# Reshaping a minibinder for a transposase zinc finger

The starting design is a 94-residue minibinder that lays its first helix, a long loop and its third helix against the zinc finger of an IS204/IS1001/IS1096/IS1165 transposase from Paracoccaceae. All structures and outcomes here are computed, and none has been tested by experiment.

Target: MPYTKVILGPRYQVRLEDMAATDCVFARCLACDRTWRIATHRLHDRYPAYERLLDITREMKCPCGAVGEQFVWHVLRASISVR

Starting design: ESFEEFVERQHEKLLRLYRRSLRLARRMSDEELLEMYRELREIVKSGTEDIRFFVSSEEPTEEIIEDMKKTMAWALREEVRKILRRRGIEVEDQ

Backbone model:
């Protein structure tokens, strides 16, 4: 598969606009290992492009009881998408 | 196959369609491109309800695929807007 993980950097520096619209985005709960697909178009509808990932993450809760800081973002980007 | 693998497979199919559509858009007339923009806007508009910004592995597969289609439509609409703007045509964001 031509996807590679993208390291975005610390959540207090990363903004919604730093994720490409065509990225495949997940969040994983470190407490229970549950995985969530993140719908980037809904994020763009709800938050301005400059919104920090830290602030977006703070609104996340897992049914297991974990809160935002227990989530890690996984971003996959197609390695051949430019051409 | 895992949830992530399933989503990756579907995303790849949609990304190929996105790239093909964008290549076609670059060759469209202004009128065709405006129609495409309006169609994409309607697809994206249906996904603007105040619902969760995530879709879990426990949700129905069909809903996940439909939501992924809206994400790609959103991305394509943004590229179509750029093409129109380059041609001197302004369109509304929503």
């Amino acid at each position: 598969m031509p996807y590679t993980k993208v390291i975005l950097g610390p959540r207090y520096q990363v903004r919604l606009e730093d994720m490409a619209a065509t990225d495949c985005v997940f969040a994983r709960c470190l407490a229970c290992d549950r995985t969530w697909r993140i719908a980037t178009h809904r994020l763009h509808d709800r938050y301005p492009a400059y919104e920090r990932l830290l602030d977006i993450t703070r609104e996340m809760k897992c049914p297991c009881g974990a809160v935002g800081e227990q989530f890690v973002w996984h971003v996959l980007r197609a390695s051949i998408s430019v051409r | 196959e895992s949830f992530e693998e399933f989503v990756e497979r579907q995303h790849e199919k949609l990304l190929r369609l996105y790239r093909r559509s964008l290549r076609l858009a670059r060759r469209m007339s202004d009128e065709e491109l405006l129609e495409m923009y309006r169609e994409l806007r309607e697809i994206v508009k249906s996904g603007t309800e105040d619902i969760r910004f995530f879709v879990s592995s426990e949700e129905p597969t069909e809903e996940i695929i439909e939501d992924m289609k809206k994400t790609m439509a959103w991305a394509l609409r943004e590229e179509v807007r750029k093409i129109l703007r380059r041609r001197g045509i302004e369109v509304e964001d929503q």

Helix 1 runs across the target's Tyr3, Thr22, Cys24 and Phe26. In the binder's loop, Phe53 and Val55 make backbone hydrogen bonds with target Ala39 and Arg37, while helix 3 faces target Ala21, Arg37, His41 and Arg42. Each variant carries substitutions in the binder and is compared with the baseline, the best design so far.

## F3W and R19Y

What do two larger rings in helix 1 do?

Prediction: The variant comes out behind. Trp3 keeps target Phe26 and Thr35 but loses Arg37, and neighboring binder Glu4 loses its packing. Tyr19 reaches target Met1, where arginine had little contact. The indole may fit its site poorly.

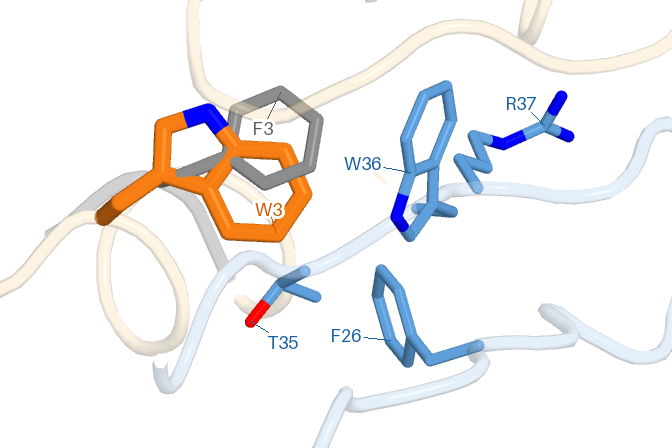
F3W beside target Phe26, Thr35 and Arg37, with the old side chain gray, the new one orange and target residues blue. The close-ups each come from a single predicted structure, whose polar contacts are dashed; only those that persist from model to model count as bonds in the text.

## E8D and R9K

Does helix 1 tolerate shorter side chains of the same charge?

Prediction: The model finds binding far less likely and cannot place the binder reliably. Glu8 had rested on target Leu76, while Arg9 only grazed Met1. Aspartate has less reach and suits helices less well, but the cause remains uncertain.

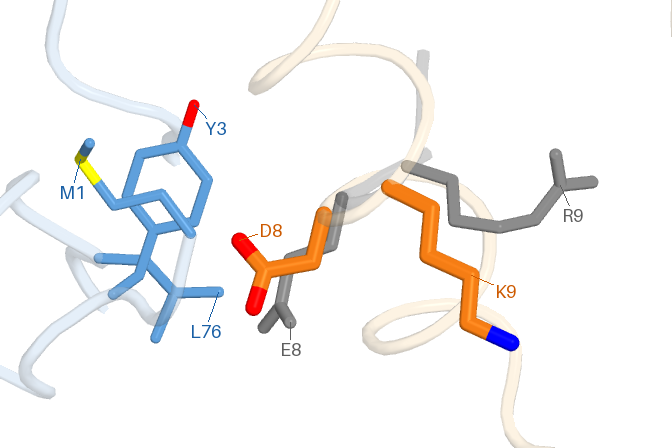
E8D and R9K near target Met1, Tyr3 and Leu76.

## R9Q, H11L and E12R

What follows from changing three polar residues in helix 1?

Prediction: Binding is predicted to be much weaker. Leu11 still packs against target Tyr3 and Cys24 but cannot make histidine's hydrogen bonds to Tyr3 and the Thr22 backbone. Arg12 loses Tyr3, and Gln9 makes no lasting contact. The missing hydrogen bonds plausibly matter.

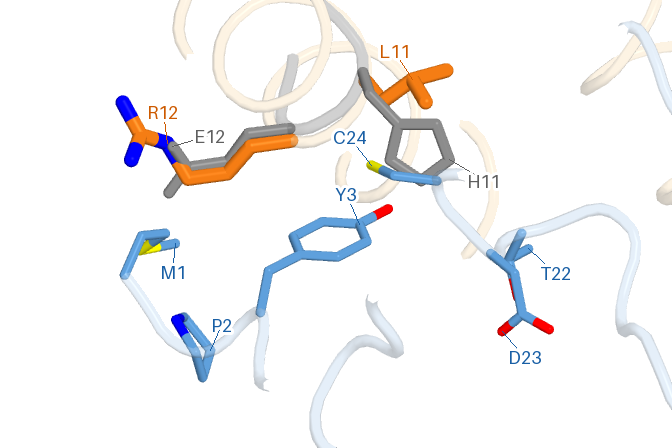
H11L and E12R near target Met1, Tyr3, Thr22 and Cys24.

## E4L and H11Y

How does helix 1 fare with leucine at 4 and tyrosine at 11?

Prediction: The variant comes out about level. Tyr11 keeps the hydrogen bond to target Thr22 and adds others to the Leu76 and Ala78 backbone. Leu4 gives up glutamate's packing on target Phe26 and Thr35, so gains and losses may cancel.

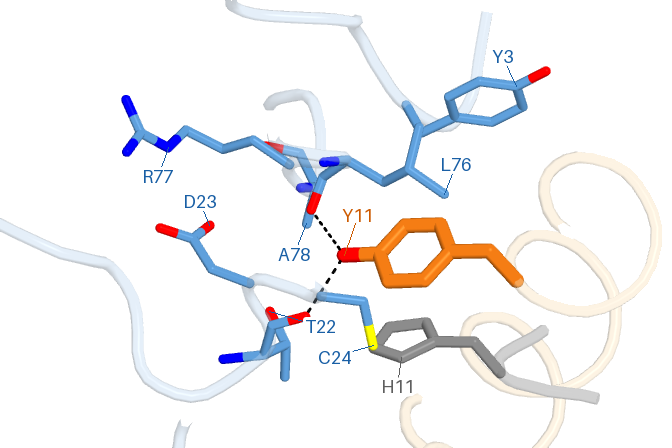
H11Y among target Tyr3, Thr22, Leu76 and Ala78.

## F3W, E58N and M68L

What happens when helix 1, the loop and helix 3 change together?

Prediction: The variant falls far behind. Trp3 again loses target Arg37, although Leu68 packs there as methionine did. Neutral Asn58 drops glutamate's salt bridge to target Arg34, which may add to the cost.

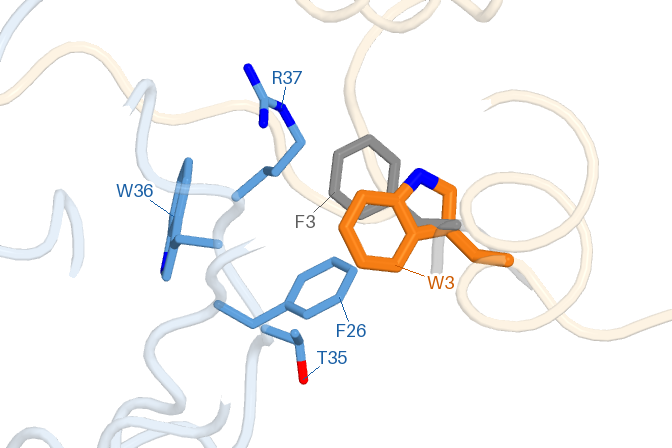
F3W against target Phe26, Thr35, Trp36 and Arg37.

## H11W and F54S

What about a larger ring in helix 1 with a smaller residue in the loop?

Prediction: The pair is predicted to improve binding and becomes the baseline. Trp11 loses histidine's hydrogen bond to target Tyr3 but keeps the one to the Thr22 backbone, and it packs across Tyr3, Thr22, Asp23 and Cys24. Ser54 still touches target Trp36, and binder Glu4 gains a hydrogen bond to target His74. The broad indole, which retains an NH donor, is a likely contributor, though it is not tested alone.

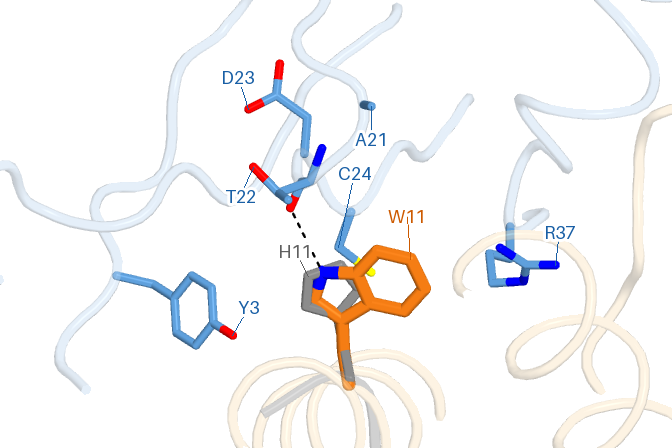
H11W over target Tyr3, Thr22, Asp23 and Cys24.

## E4A, E8D and F53V

What comes of shrinking two helix 1 residues and a loop residue?

Prediction: The variant is far less likely to bind, by the model, and has no dependable pose. Glu4 had contacted target Phe26 and His74, Glu8 had met Tyr3 and Leu76, and Phe53 had nestled among Ile38, Leu43, Ile56 and Met60. Shorter side chains may leave all three sites underfilled.

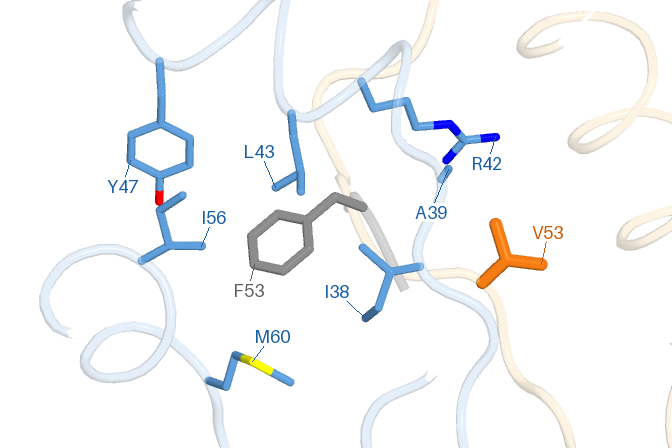
F53V near target Ile38, Leu43, Ile56 and Met60, with the variant overlaid on the earlier pose.

## W11F and K70Y

How do phenylalanine in helix 1 and tyrosine in helix 3 perform?

Prediction: Binding is predicted to be greatly impaired. Phe11 picks up target Leu76 but loses Thr22 and Asp23, and its ring has no hydrogen-bond donor. Tyr70 only brushes target His41, against which lysine had packed. Either loss could contribute.

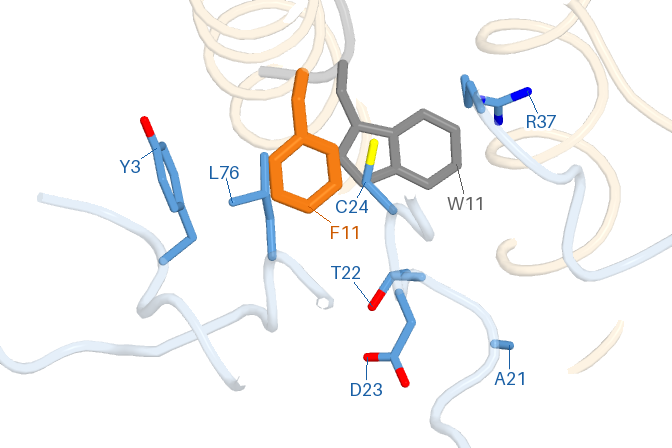
W11F near target Tyr3, Thr22, Asp23 and Leu76.

## V7F, F53L and S54F

What if helix 1 gains a ring and the loop's ring moves one place along?

Prediction: The variant trails by a wide margin. Phe7 adds target Cys24, and Phe54 adds Ile38 and Met60. Leu53 keeps its backbone bond but leaves target Ile38, Ile56 and Met60, lying instead against Arg42, Leu43 and Arg46. A neighboring ring apparently cannot stand in for Phe53, though Phe7 may also cost something.

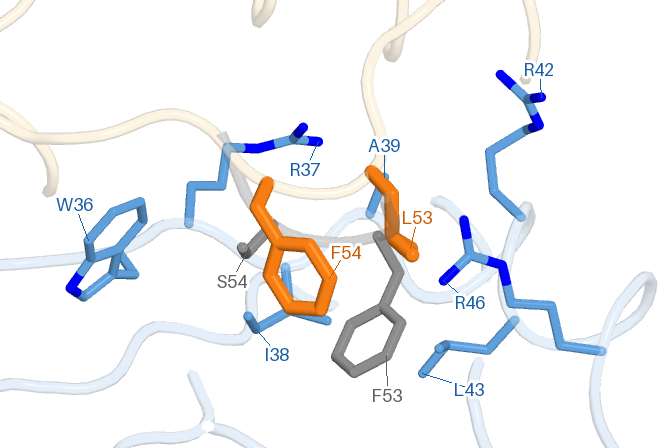
F53L and S54F near target Trp36, Ile38, Leu43 and Arg46.

## E4P, L15Q and S56A

What do proline and glutamine in helix 1 do alongside alanine in the loop?

Prediction: The model expects much weaker binding. Gln15 keeps leucine's packing on target Tyr3 and Thr22 and adds hydrogen bonds to both, while Ala56 stays on Trp36. Pro4, however, loses target His74 and most contact with Phe26. Proline may also distort the helix.

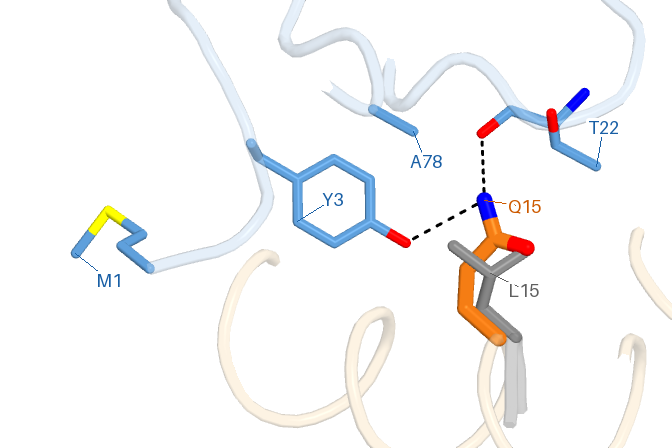
L15Q beside target Tyr3 and Thr22.

## Y18N and F53L

Can smaller residues replace rings in helix 1 and the loop?

Prediction: This variant is less likely to bind, by the model. Asn18 loses tyrosine's contact with target Thr22. Leu53 keeps the backbone bond to target Ala39 but packs only on Leu43, suggesting that it fills the hydrophobic pocket incompletely.

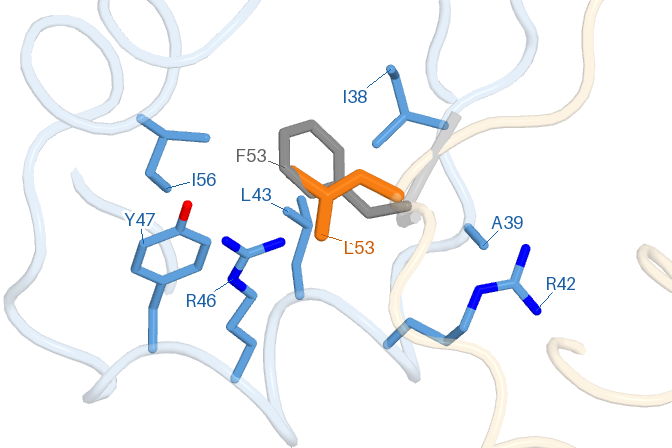
F53L among target Ile38, Ala39, Leu43 and Ile56.

## D50Y and S54R

How does the loop respond to two larger side chains?

Prediction: Predicted binding is essentially unchanged. Tyr50 trades aspartate's salt bridge with target Arg42 for packing. Arg54 keeps target Trp36, reaches Met60 and hydrogen-bonds to the Lys61 backbone, perhaps offsetting the lost charge pair.

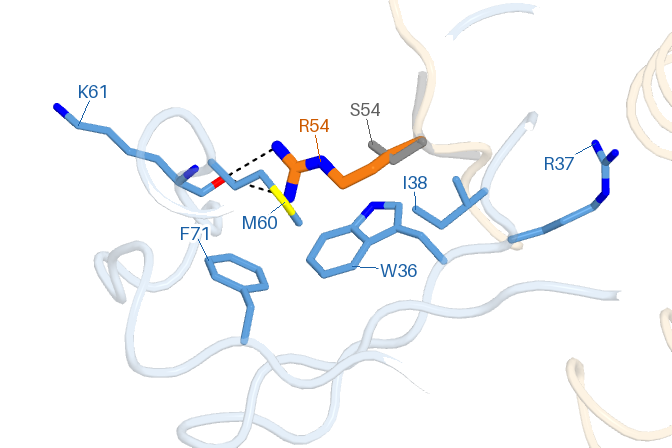
S54R beside target Trp36, Met60 and Lys61.

## E12S, Y18F and E78L

What results from removing a glutamate in each of helices 1 and 3, plus a hydroxyl at 18?

Prediction: The variant is predicted to bind more tightly and becomes the baseline. Where Glu12 packed on target Tyr3, little Ser12 hydrogen-bonds to it through both backbone and side chain. Phe18 keeps target Thr22 and adds the nonpolar Val82. Leu78 merely skims target Ala21, so the helix 1 changes offer the clearer explanation, though none is isolated.

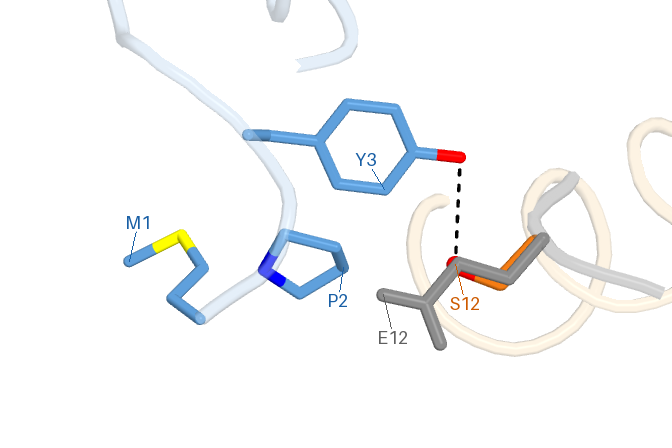
E12S beside target Met1, Pro2 and Tyr3.

## T48P, F53K and E59I

Does the loop accept proline, lysine and isoleucine together?

Prediction: The substitutions are predicted to impair binding. Lys53 loses both the hydrophobic pocket and the backbone bond to target Ala39, probably because a charge is costly to bury there. Positions 48 and 59 have little contact before or after.

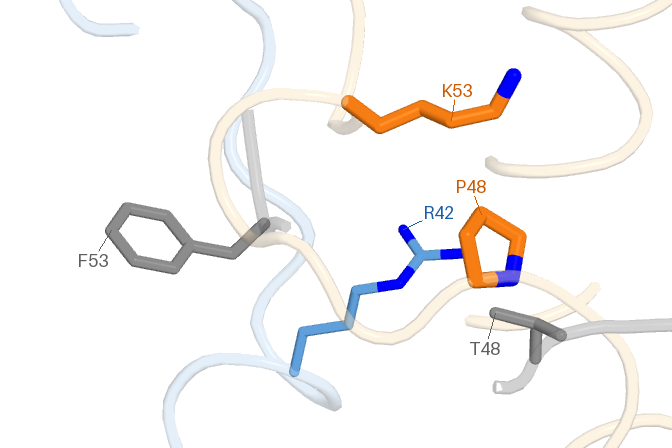
F53K and T48P near target Arg42, with the old binder overlaid on the new pose.

## E4A, L15S and K70M

What do two small residues in helix 1 and methionine in helix 3 bring?

Prediction: The variant lands well behind the baseline. Ala4 keeps target Phe26 but cannot hydrogen-bond to His74. Ser15 swaps packing on target Thr22 for a hydrogen bond to Tyr3, while binder Ser12 loses both of its own. Met70 retains target His41, so suspicion falls mainly on helix 1.

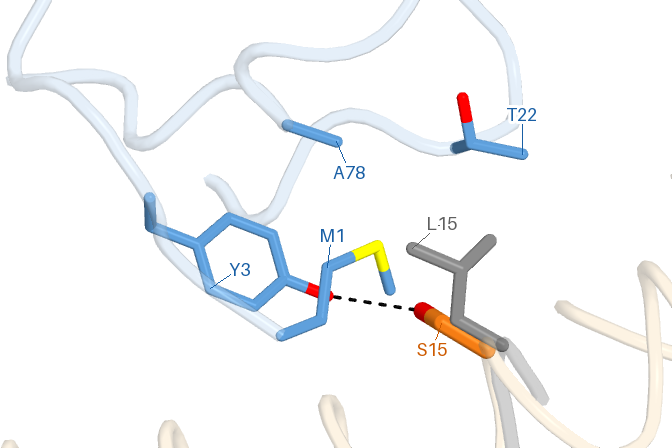
L15S near target Tyr3 and Thr22.

## S12E, F18Y and T71D

What if positions 12 and 18 revert while helix 3 gains an aspartate?

Prediction: Weaker binding is predicted. Glu12 keeps a backbone bond to target Tyr3 and adds a bond to Met1, but loses serine's side-chain bond to Tyr3. Tyr18 loses target Val82. Asp71 turns threonine's hydrogen bond with target Arg37 into a salt bridge and bonds to the Thr40 and His41 backbone, without rescuing the variant.

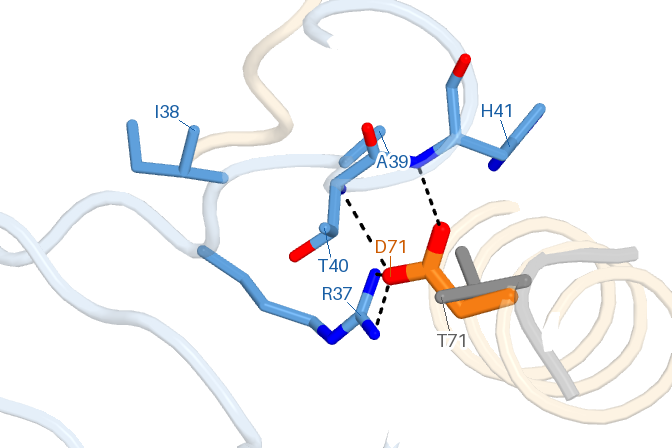
T71D beside target Arg37, Thr40 and His41.

## T48P and T71D

How does that aspartate fare when paired with a loop proline?

Prediction: The pair comes out behind. Asp71 again adds polar bonds to target Arg37, Thr40 and His41, and position 48 remains unengaged. The contacts do not explain the decline; burying a carboxylate or stiffening the loop might.

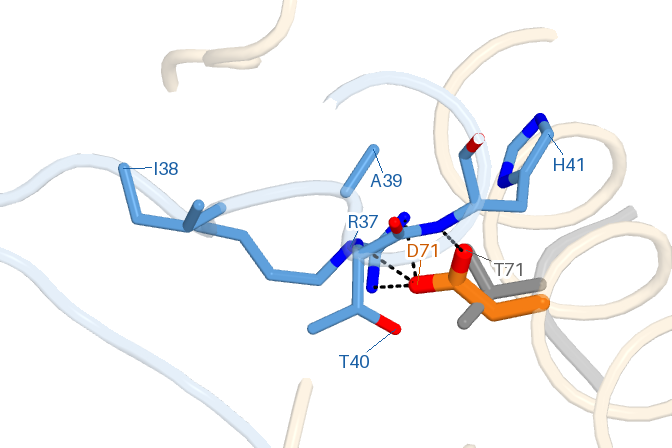
T71D near target Arg37, Ala39, Thr40 and His41.

## D50G and F53K

What do glycine and lysine do in the loop?

Prediction: The model makes binding less likely. Gly50 loses the salt bridge to target Arg42. Lys53 again abandons the pocket, making only a backbone bond to Arg42, and binder Lys70 and Thr71 stop packing on target His41. The loop may help seat helix 3.

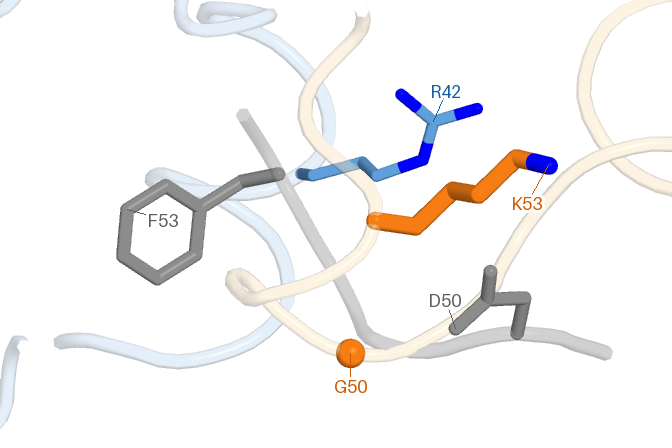
F53K and D50G near target Arg42, with the old binder overlaid on the new pose.

## W11F and M68E

What is the effect of phenylalanine in helix 1 with glutamate in helix 3?

Prediction: This variant is expected to bind more weakly. Glu68 replaces methionine's packing on target Arg37 with a salt bridge. Phe11 again loses target Thr22 and Asp23, and binder Ser12 loses its bonds to target Tyr3. The recurring loss suggests that the indole suits this site better.

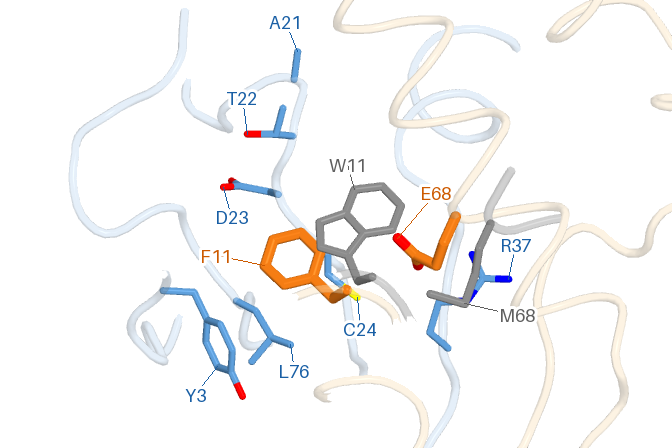
W11F and M68E near target Tyr3, Thr22, Asp23 and Arg37.

## What this target wants from a binder

The best design carries H11W, F54S, E12S, Y18F and E78L. It comes out far ahead of the start in the prediction, with a confidently modelled interface.

Final design: ESFEEFVERQWSKLLRLFRRSLRLARRMSDEELLEMYRELREIVKSGTEDIRFSVSSEEPTEEIIEDMKKTMAWALRLEVRKILRRRGIEVEDQ

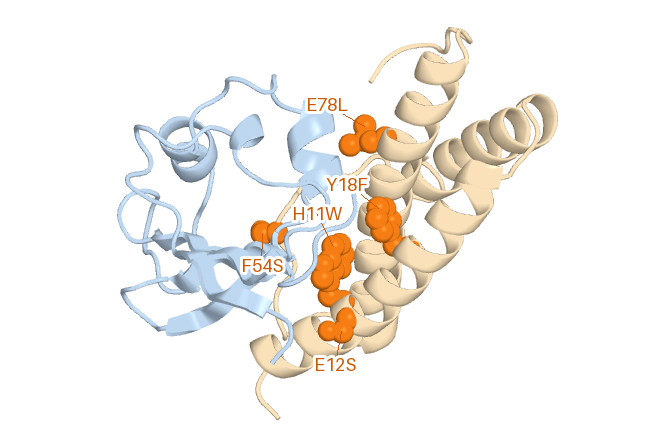
The final complex, with the target pale blue, the binder pale orange and side chains that differ from the start as orange spheres.

Since substitutions always come in groups, preferences at single positions are inferences. In helix 1, the predictions favor a broad ring with a hydrogen-bond donor at 11, best seen with tryptophan against target Thr22. They also favor a small hydroxyl at 12 for target Tyr3, nonpolar packing from Phe3, Leu15 and Phe18, and the reach of glutamate at 4 and 8.

In the loop, they favor Phe53 in the pocket formed by target Ile38, Leu43, Ile56 and Met60, with backbone pairing to Ala39 and Arg37. Position 54 appears more permissive. The best design also keeps Asp50, Glu58 and Asp67 opposite the target's arginines, and Lys70, Thr71 and Trp74 against target His41.

The predictions argue against smaller or charged residues at 53, rings or chains without a donor at 11, and shortening the helix 1 glutamates at 4 and 8. Variants that add acids at 68 or 71 also come out behind, so a new salt bridge is no guarantee of better predicted binding.